The target is a HutD family protein from Rhodococcus opacus: MTTVREARIVRHADRRITPWANGAGTTAEIAAGVASRWRFSVATLEAGSTFFSPFPGVDRILTVIGDHPVSLDFGGGPTLIPRLSPTAFAGERGPDCVAEGPTEAFNVMVHRTTTAASVIMWTTSRSQDTATGC

The starting binder is a nanobody, numbered sequentially along its chain: EVQLVESGGGTVQPGGSLRLSCEVSGTDFDDVTGGWDRQAPGKQRELVATITFLDYPEYADSVKGRFAISRDKDKNTVYLEMNNLKPEDTAVYYCDVEDNGLGVGPGTRSWGQGTQVTVSS

Computed backbone of the complex, before any changes:
Amino acid sequence: MTTVREARIVRHADRRITPWANGAGTTAEIAAGVASRWRFSVATLEAGSTFFSPFPGVDRILTVIGDHPVSLDFGGGPTLIPRLSPTAFAGERGPDCVAEGPTEAFNVMVHRTTTAASVIMWTTSRSQDTATGC
Amino acid sequence: EVQLVESGGGTVQPGGSLRLSCEVSGTDFDDVTGGWDRQAPGKQRELVATITFLDYPEYADSVKGRFAISRDKDKNTVYLEMNNLKPEDTAVYYCDVEDNGLGVGPGTRSWGQGTQVTVSS
Repeated sequence: MTTVREARIVRHADRRITPWANGAGTTAEIAAGVASRWRFSVATLEAGSTFFSPFPGVDRILTVIGDHPVSLDFGGGPTLIPRLSPTAFAGERGPDCVAEGPTEAFNVMVHRTTTAASVIMWTTSRSQDTATGC
Repeated sequence: EVQLVESGGGTVQPGGSLRLSCEVSGTDFDDVTGGWDRQAPGKQRELVATITFLDYPEYADSVKGRFAISRDKDKNTVYLEMNNLKPEDTAVYYCDVEDNGLGVGPGTRSWGQGTQVTVSS
């Protein structure tokens, strides 16, 4: 019997924030499952080059929510990750990352064999701006 | 500062069992990837098992099916259950953690001092 529907929501003022060892960014926790099967976080990235830690058995969805896109390189050359475009990849990869300017990325990380996730960008509540969103 | 306190090593006969423990302090345990490495005399240090902050275990082929890694968040402890031990498992076993579990960027890795496991025939 699992209690998989229980989650811990972290208020902004109570967020655990961890600087990266290389100084290229920080990560703040947004929410996590109490059974350690998933986590949502926001990374704040400096402009420039860094890399993401590999996590075996973790599936990831990265969404750039800040002002600048990033490029990820999984070994075959850089791929641009546009703003507000959820991008899934296996956590084992641990890609190199280049941020074109200071930015933020929303991260969904899940335990591959027990948990699945998707990220859907809603524009309906934001379409009140008469722009196409963002 | 991250501190690791290892215990549970010792001498056993072939086919025996041991449970290694690594108590972690000085960091948020929910954010660490834990692991065990070993080094036999005259050999390179080799990975034995890891467990991610989402409780996903991985094992070296040489121990798969015999060893089990786990975490207990209430005790801030990473365990290695070692069953059906063989003379080839004789080594110093090192606990390690990396505090990368908020885990988009690199963390800092820390190691224990090691505990001796001896499987005597």

All structures and binding outcomes here are computer predictions rather than measurements.

What does N100D do in CDR3? The mutant is predicted to bind far worse than the starting design. N100 rests against the target's F55, and with aspartate there the complex cannot be modelled reliably. The two side chains have nearly the same shape, so a negative charge beside an aromatic ring is the likely problem.

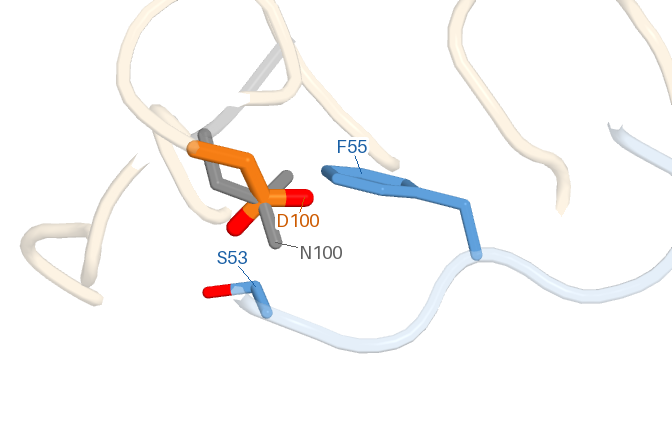
N100D near the target's S53 and F55, with the old side chain gray, the new one orange and target residues blue. These views use one predicted model apiece and draw its polar contacts as dashes; the text follows the consensus of the predictions, so the two can differ.

How does F53W + L54R + V104I fare? Predicted affinity falls sharply, and no convincing pose emerges. In CDR2, F53 lies against the target's R39, F55 and M109, and L54 against a patch including W38, V58 and M109. In CDR3, V104 touches the target's W20, A43, F52 and N107. Arginine seems poorly suited to the greasy surroundings of L54, but any of the mutations could contribute.

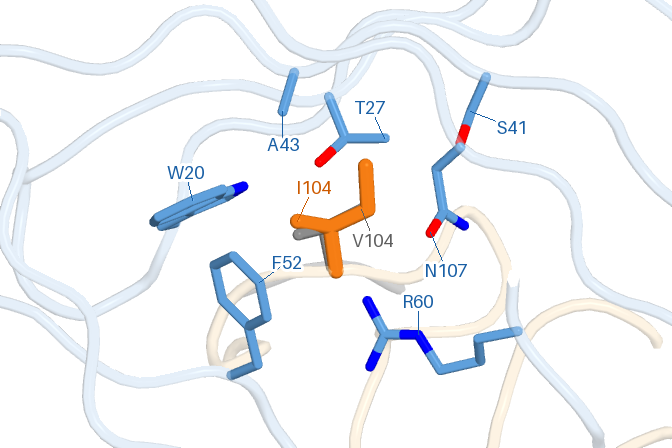
V104I with the target's W20, A43, F52 and nearby residues.

What about T52N + D55E + V104F? This mutant is predicted to bind better and becomes the incumbent. In CDR2, T52 simply touched the target's P56, whereas N52 hydrogen-bonds to its backbone. D55 hardly reached the target, but the longer E55 lies against its S36 and forms a salt bridge with R37. F104 keeps the valine's packing partners and adds the target's T27 and L62, suggesting a pocket with room for a ring. All three changes are plausible gains, and they go forward together.

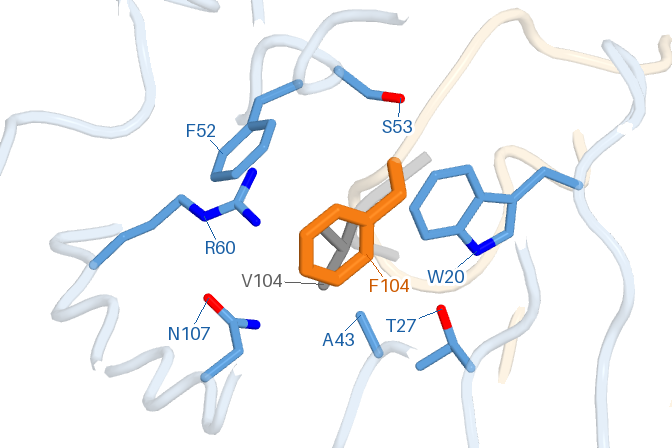
V104F among the target's W20, T27, A43, F52 and their neighbors.

Where does D28L + E58Y + G105N lead? It is expected to be a much weaker binder than the incumbent, with no dependable pose. Leucine cannot keep the salt bridge from D28 in CDR1 to the target's R16, and tyrosine adds bulk where E58 meets the target's P56. G105 hydrogen-bonds through its backbone to the target's F51 and S53, a close approach that a side chain might disturb.

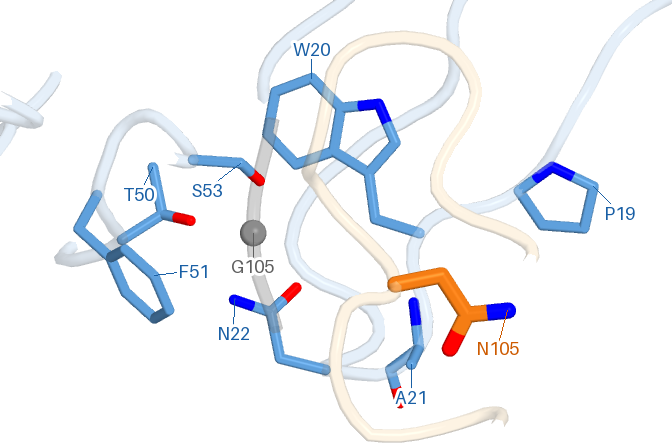
G105N laid onto the earlier design's pose, near the target's W20, F51 and S53.

What happens with the CDR3 mutations D99N + L102S + G105M? They are predicted to destabilize the complex severely. D99 only grazed the target's T18, L102 leaned on its T27, and G105 made backbone hydrogen bonds. The mutant has no trustworthy pose to show which change matters, though it shares the loss of G105 with the previous one.

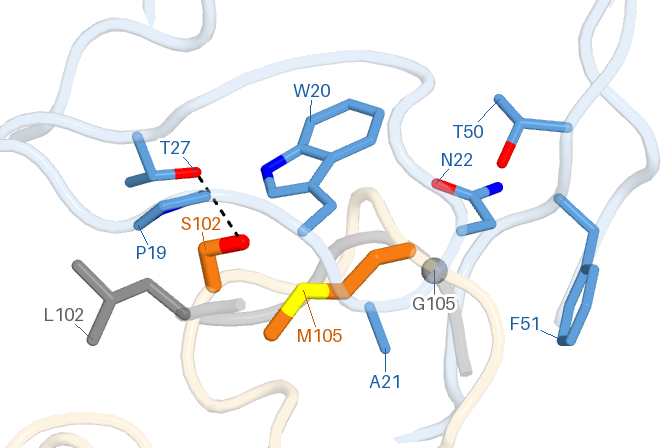
L102S and G105M with the target's W20, T27, F51 and surrounding residues.

And L102I alone? Predicted affinity drops steeply. Leucine's contact with the target's T27 gives way to a complex that cannot be placed with confidence. Isoleucine is just as large and greasy but branches next to the backbone, so it may restrict the loop's shape. The contacts alone do not explain so large an effect.

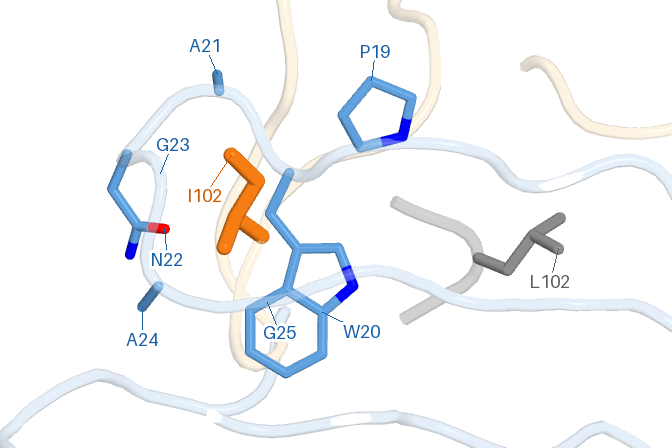
L102I laid onto the earlier design's pose, with the target's P19 through G25.

How does L102G compare? It is expected to be a stronger binder and takes over as the incumbent. The leucine's packing on the target's T27 is gone, but the G102 backbone hydrogen-bonds to the target's R39, and neighboring G101 gains a backbone hydrogen bond to W20. Some bonds are lost in exchange, including those from the binder's D30 to R39 and G103 to R60. Glycine's small size and flexibility probably let CDR3 settle more comfortably.

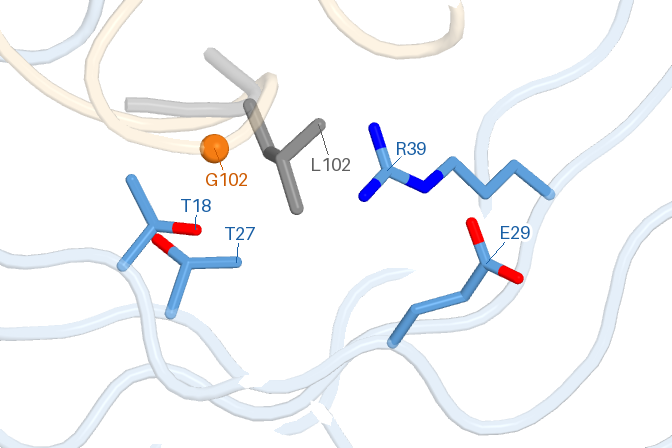
L102G beside the target's T18, T27, E29 and R39.

What comes of D31E + G105K + G107Y? The mutant is predicted to bind much worse, and its pose is uncertain. D31 in CDR1 forms salt bridges with the target's R16 and R39, and glutamate keeps the charge but changes its reach. G105 hydrogen-bonds to the target's S53, while G107 brushes A21. Two large side chains in place of glycines could crowd CDR3, although their effects cannot be separated from that of D31E.

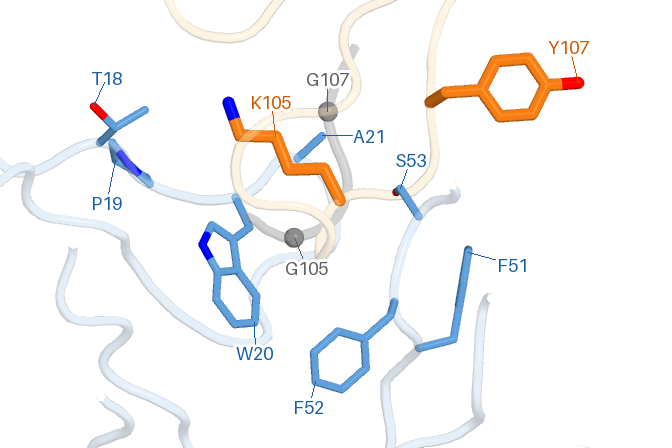
G105K and G107Y near the target's W20, A21, F51 and S53.

What is the effect of N52W + Y56Q + G101Q? Predicted affinity falls a long way, and no reliable pose remains. Tryptophan removes the amide at the position where N52 bonds to the backbone of the target's P56. Glutamine removes the Y56 ring that covers the target's P56 and G57. G101Q adds a side chain where the loop's backbone bonds to the target's W20 and T27. Each could be costly.

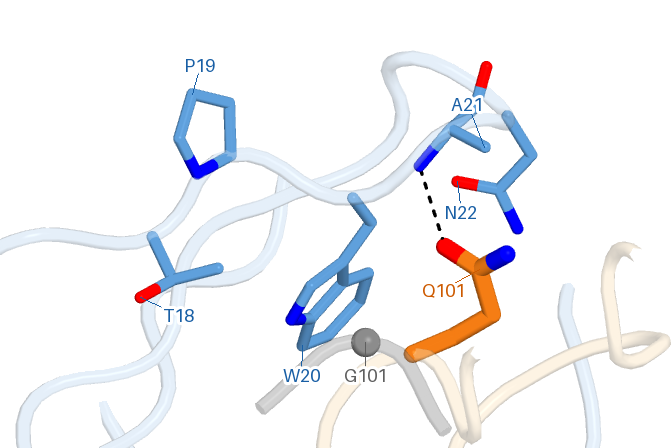
G101Q alongside the target's T18 through N22.

How about E55R + G103D + P106V? This combination is predicted to destabilize the complex greatly. R55 touches the target's S36 just as E55 did. G103 made little contact, whereas D103 forms a salt bridge with the target's R39 and hydrogen bonds with S41, S53, R60 and N107. But V106 keeps only the contact with the target's F51, losing the proline's packing on W20 and N22 and its backbone bond with A21. That loss, or the cost of burying an aspartate, may outweigh the new bonds.

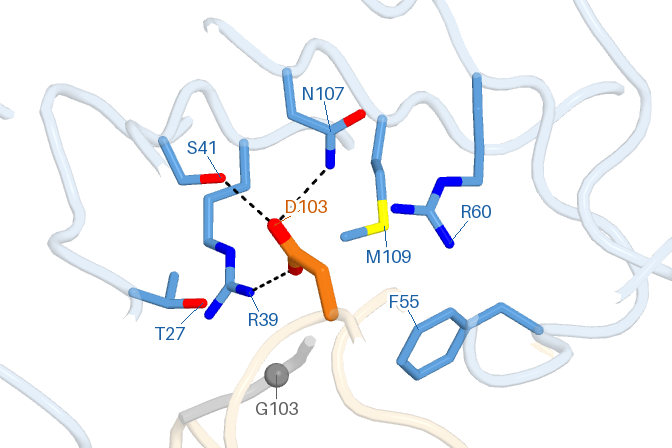
G103D with the target's R39, S41, R60 and N107, the old binder laid onto the new pose.

What does D31N + L54A + G107D bring? It is expected to be a far weaker binder, with no settled pose. Asparagine removes the charge that paired D31 with the target's R16 and R39, and G107D adds a charge near its A21. Alanine is probably too short to cover the target's R37, W38, V58, M109 and V110 as L54 does, though that mutation is not tested alone.

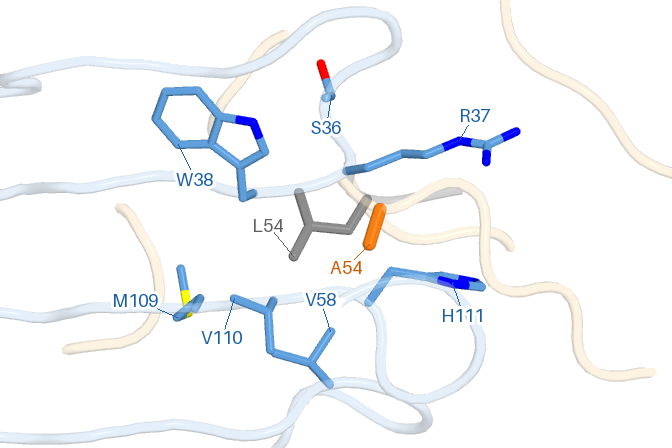
L54A against the target's W38, V58, M109 and adjacent residues.

How does F53L + E98V + N100R perform? Predicted binding is much worse, and the model finds no credible arrangement. E98 in CDR3 had no consistent target contact, but F53 and N100 both touch the target's F55. Trading the ring for leucine and the small amide for a long, charged arginine may spoil that shared fit.

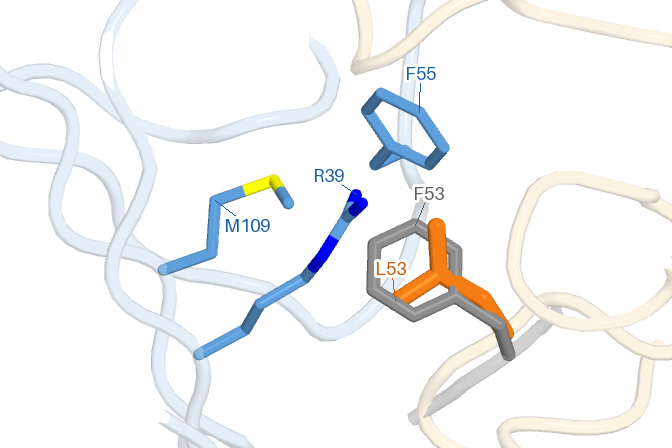
F53L next to the target's R39, F55 and M109.

What follows from D30S + T33D + G101Y? Predicted affinity falls substantially. In CDR1, S30 loses the aspartate's salt bridge to the target's R8, while position 33 skims the target's F55 both before and after. Y101 spreads over the target's T18, P19, W20 and A21 but loses the glycine's backbone bond to W20. The binder's G102 also loses its bond to R39, and F104 its backbone pairing with S53. Other backbone bonds form, so the ring may be shifting the loop into a less favorable position.

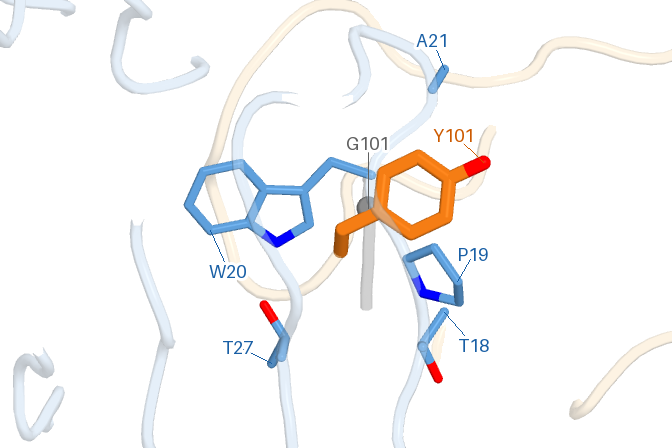
G101Y with the target's T18, P19, W20, A21 and T27.

What does G102F do by itself? The mutant is predicted to bind far worse. The ring packs against the target's T18, T27 and R39, replacing the glycine's backbone bond to R39. The binder's G101 loses its bond to W20, and F104 loses both its contact with T27 and its backbone pairing with S53. As with leucine and isoleucine, a bulky side chain here seems to cost the loop more than its packing returns.

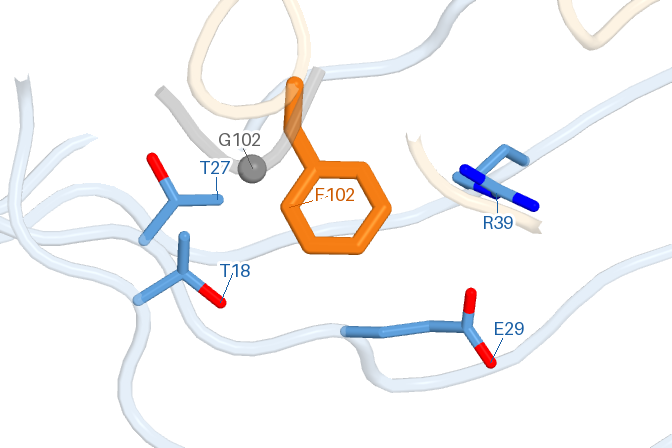
G102F beside the target's T18, T27, E29 and R39.

And D30G + D31G + F104H? Predicted affinity is essentially unchanged, so the incumbent stays. The glycines give up salt bridges to the target's R8, R16 and R39, but G30 bonds to R39 through its backbone, and the binder's D28 switches from R16 to R39. Removing D31 also removes a negative charge near the target's E29. H104 keeps most of the phenylalanine's packing, losing the target's L62 but adding hydrogen bonds to R60 and N107. Gains and losses may cancel, or these particular salt bridges may matter little.

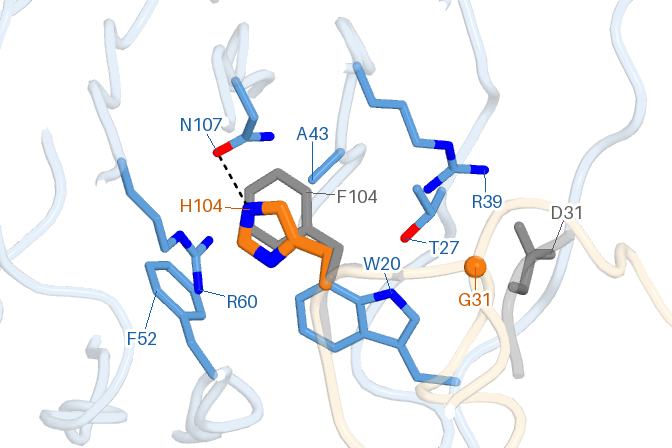
F104H and D31G with the target's W20, R39, F52, R60 and N107.

The best design overall is T52N + D55E + V104F + L102G. It is predicted to bind far better than the start, with moderate confidence in the modelled interface. Its sequence is: EVQLVESGGGTVQPGGSLRLSCEVSGTDFDDVTGGWDRQAPGKQRELVATINFLEYPEYADSVKGRFAISRDKDKNTVYLEMNNLKPEDTAVYYCDVEDNGGGFGPGTRSWGQGTQVTVSS

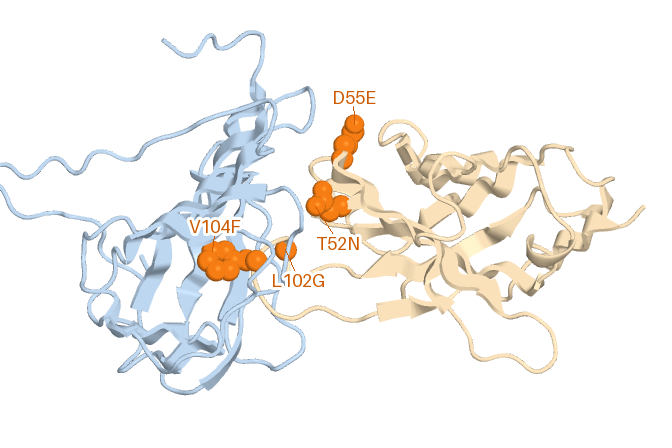
The final complex, with the target pale blue, the binder pale orange and side chains that differ from the start as orange spheres.

For this target, the predictions favor a glycine-rich CDR3 that hydrogen-bonds through its backbone to the target's W20, A21, T27, R39 and S53. The clearest evidence is at binder position 102, where glycine beats leucine, isoleucine and phenylalanine. The loop presents a ring at 104 to the pocket around the target's W20, A43 and F52, with phenylalanine in the best design and histidine a plausible alternative. It keeps a neutral asparagine at 100 and a proline at 106.

In CDR2, the favored design has F53 and L54 covering the hydrophobic surface around the target's F55, V58 and M109, with N52 and Y56 meeting the target's P56. Acidic CDR1 residues complement the target's R8, R16 and R39, although D30 and D31 appear replaceable in at least one combination.

The predictions argue against aspartate at binder position 100 and bulk at 102. They also discourage side chains at 101, 103, 105 and 107, though these were only tested alongside other mutations. Extra contacts are not enough, since several mutants that add them while disturbing the CDR3 backbone bonds are predicted to bind far worse.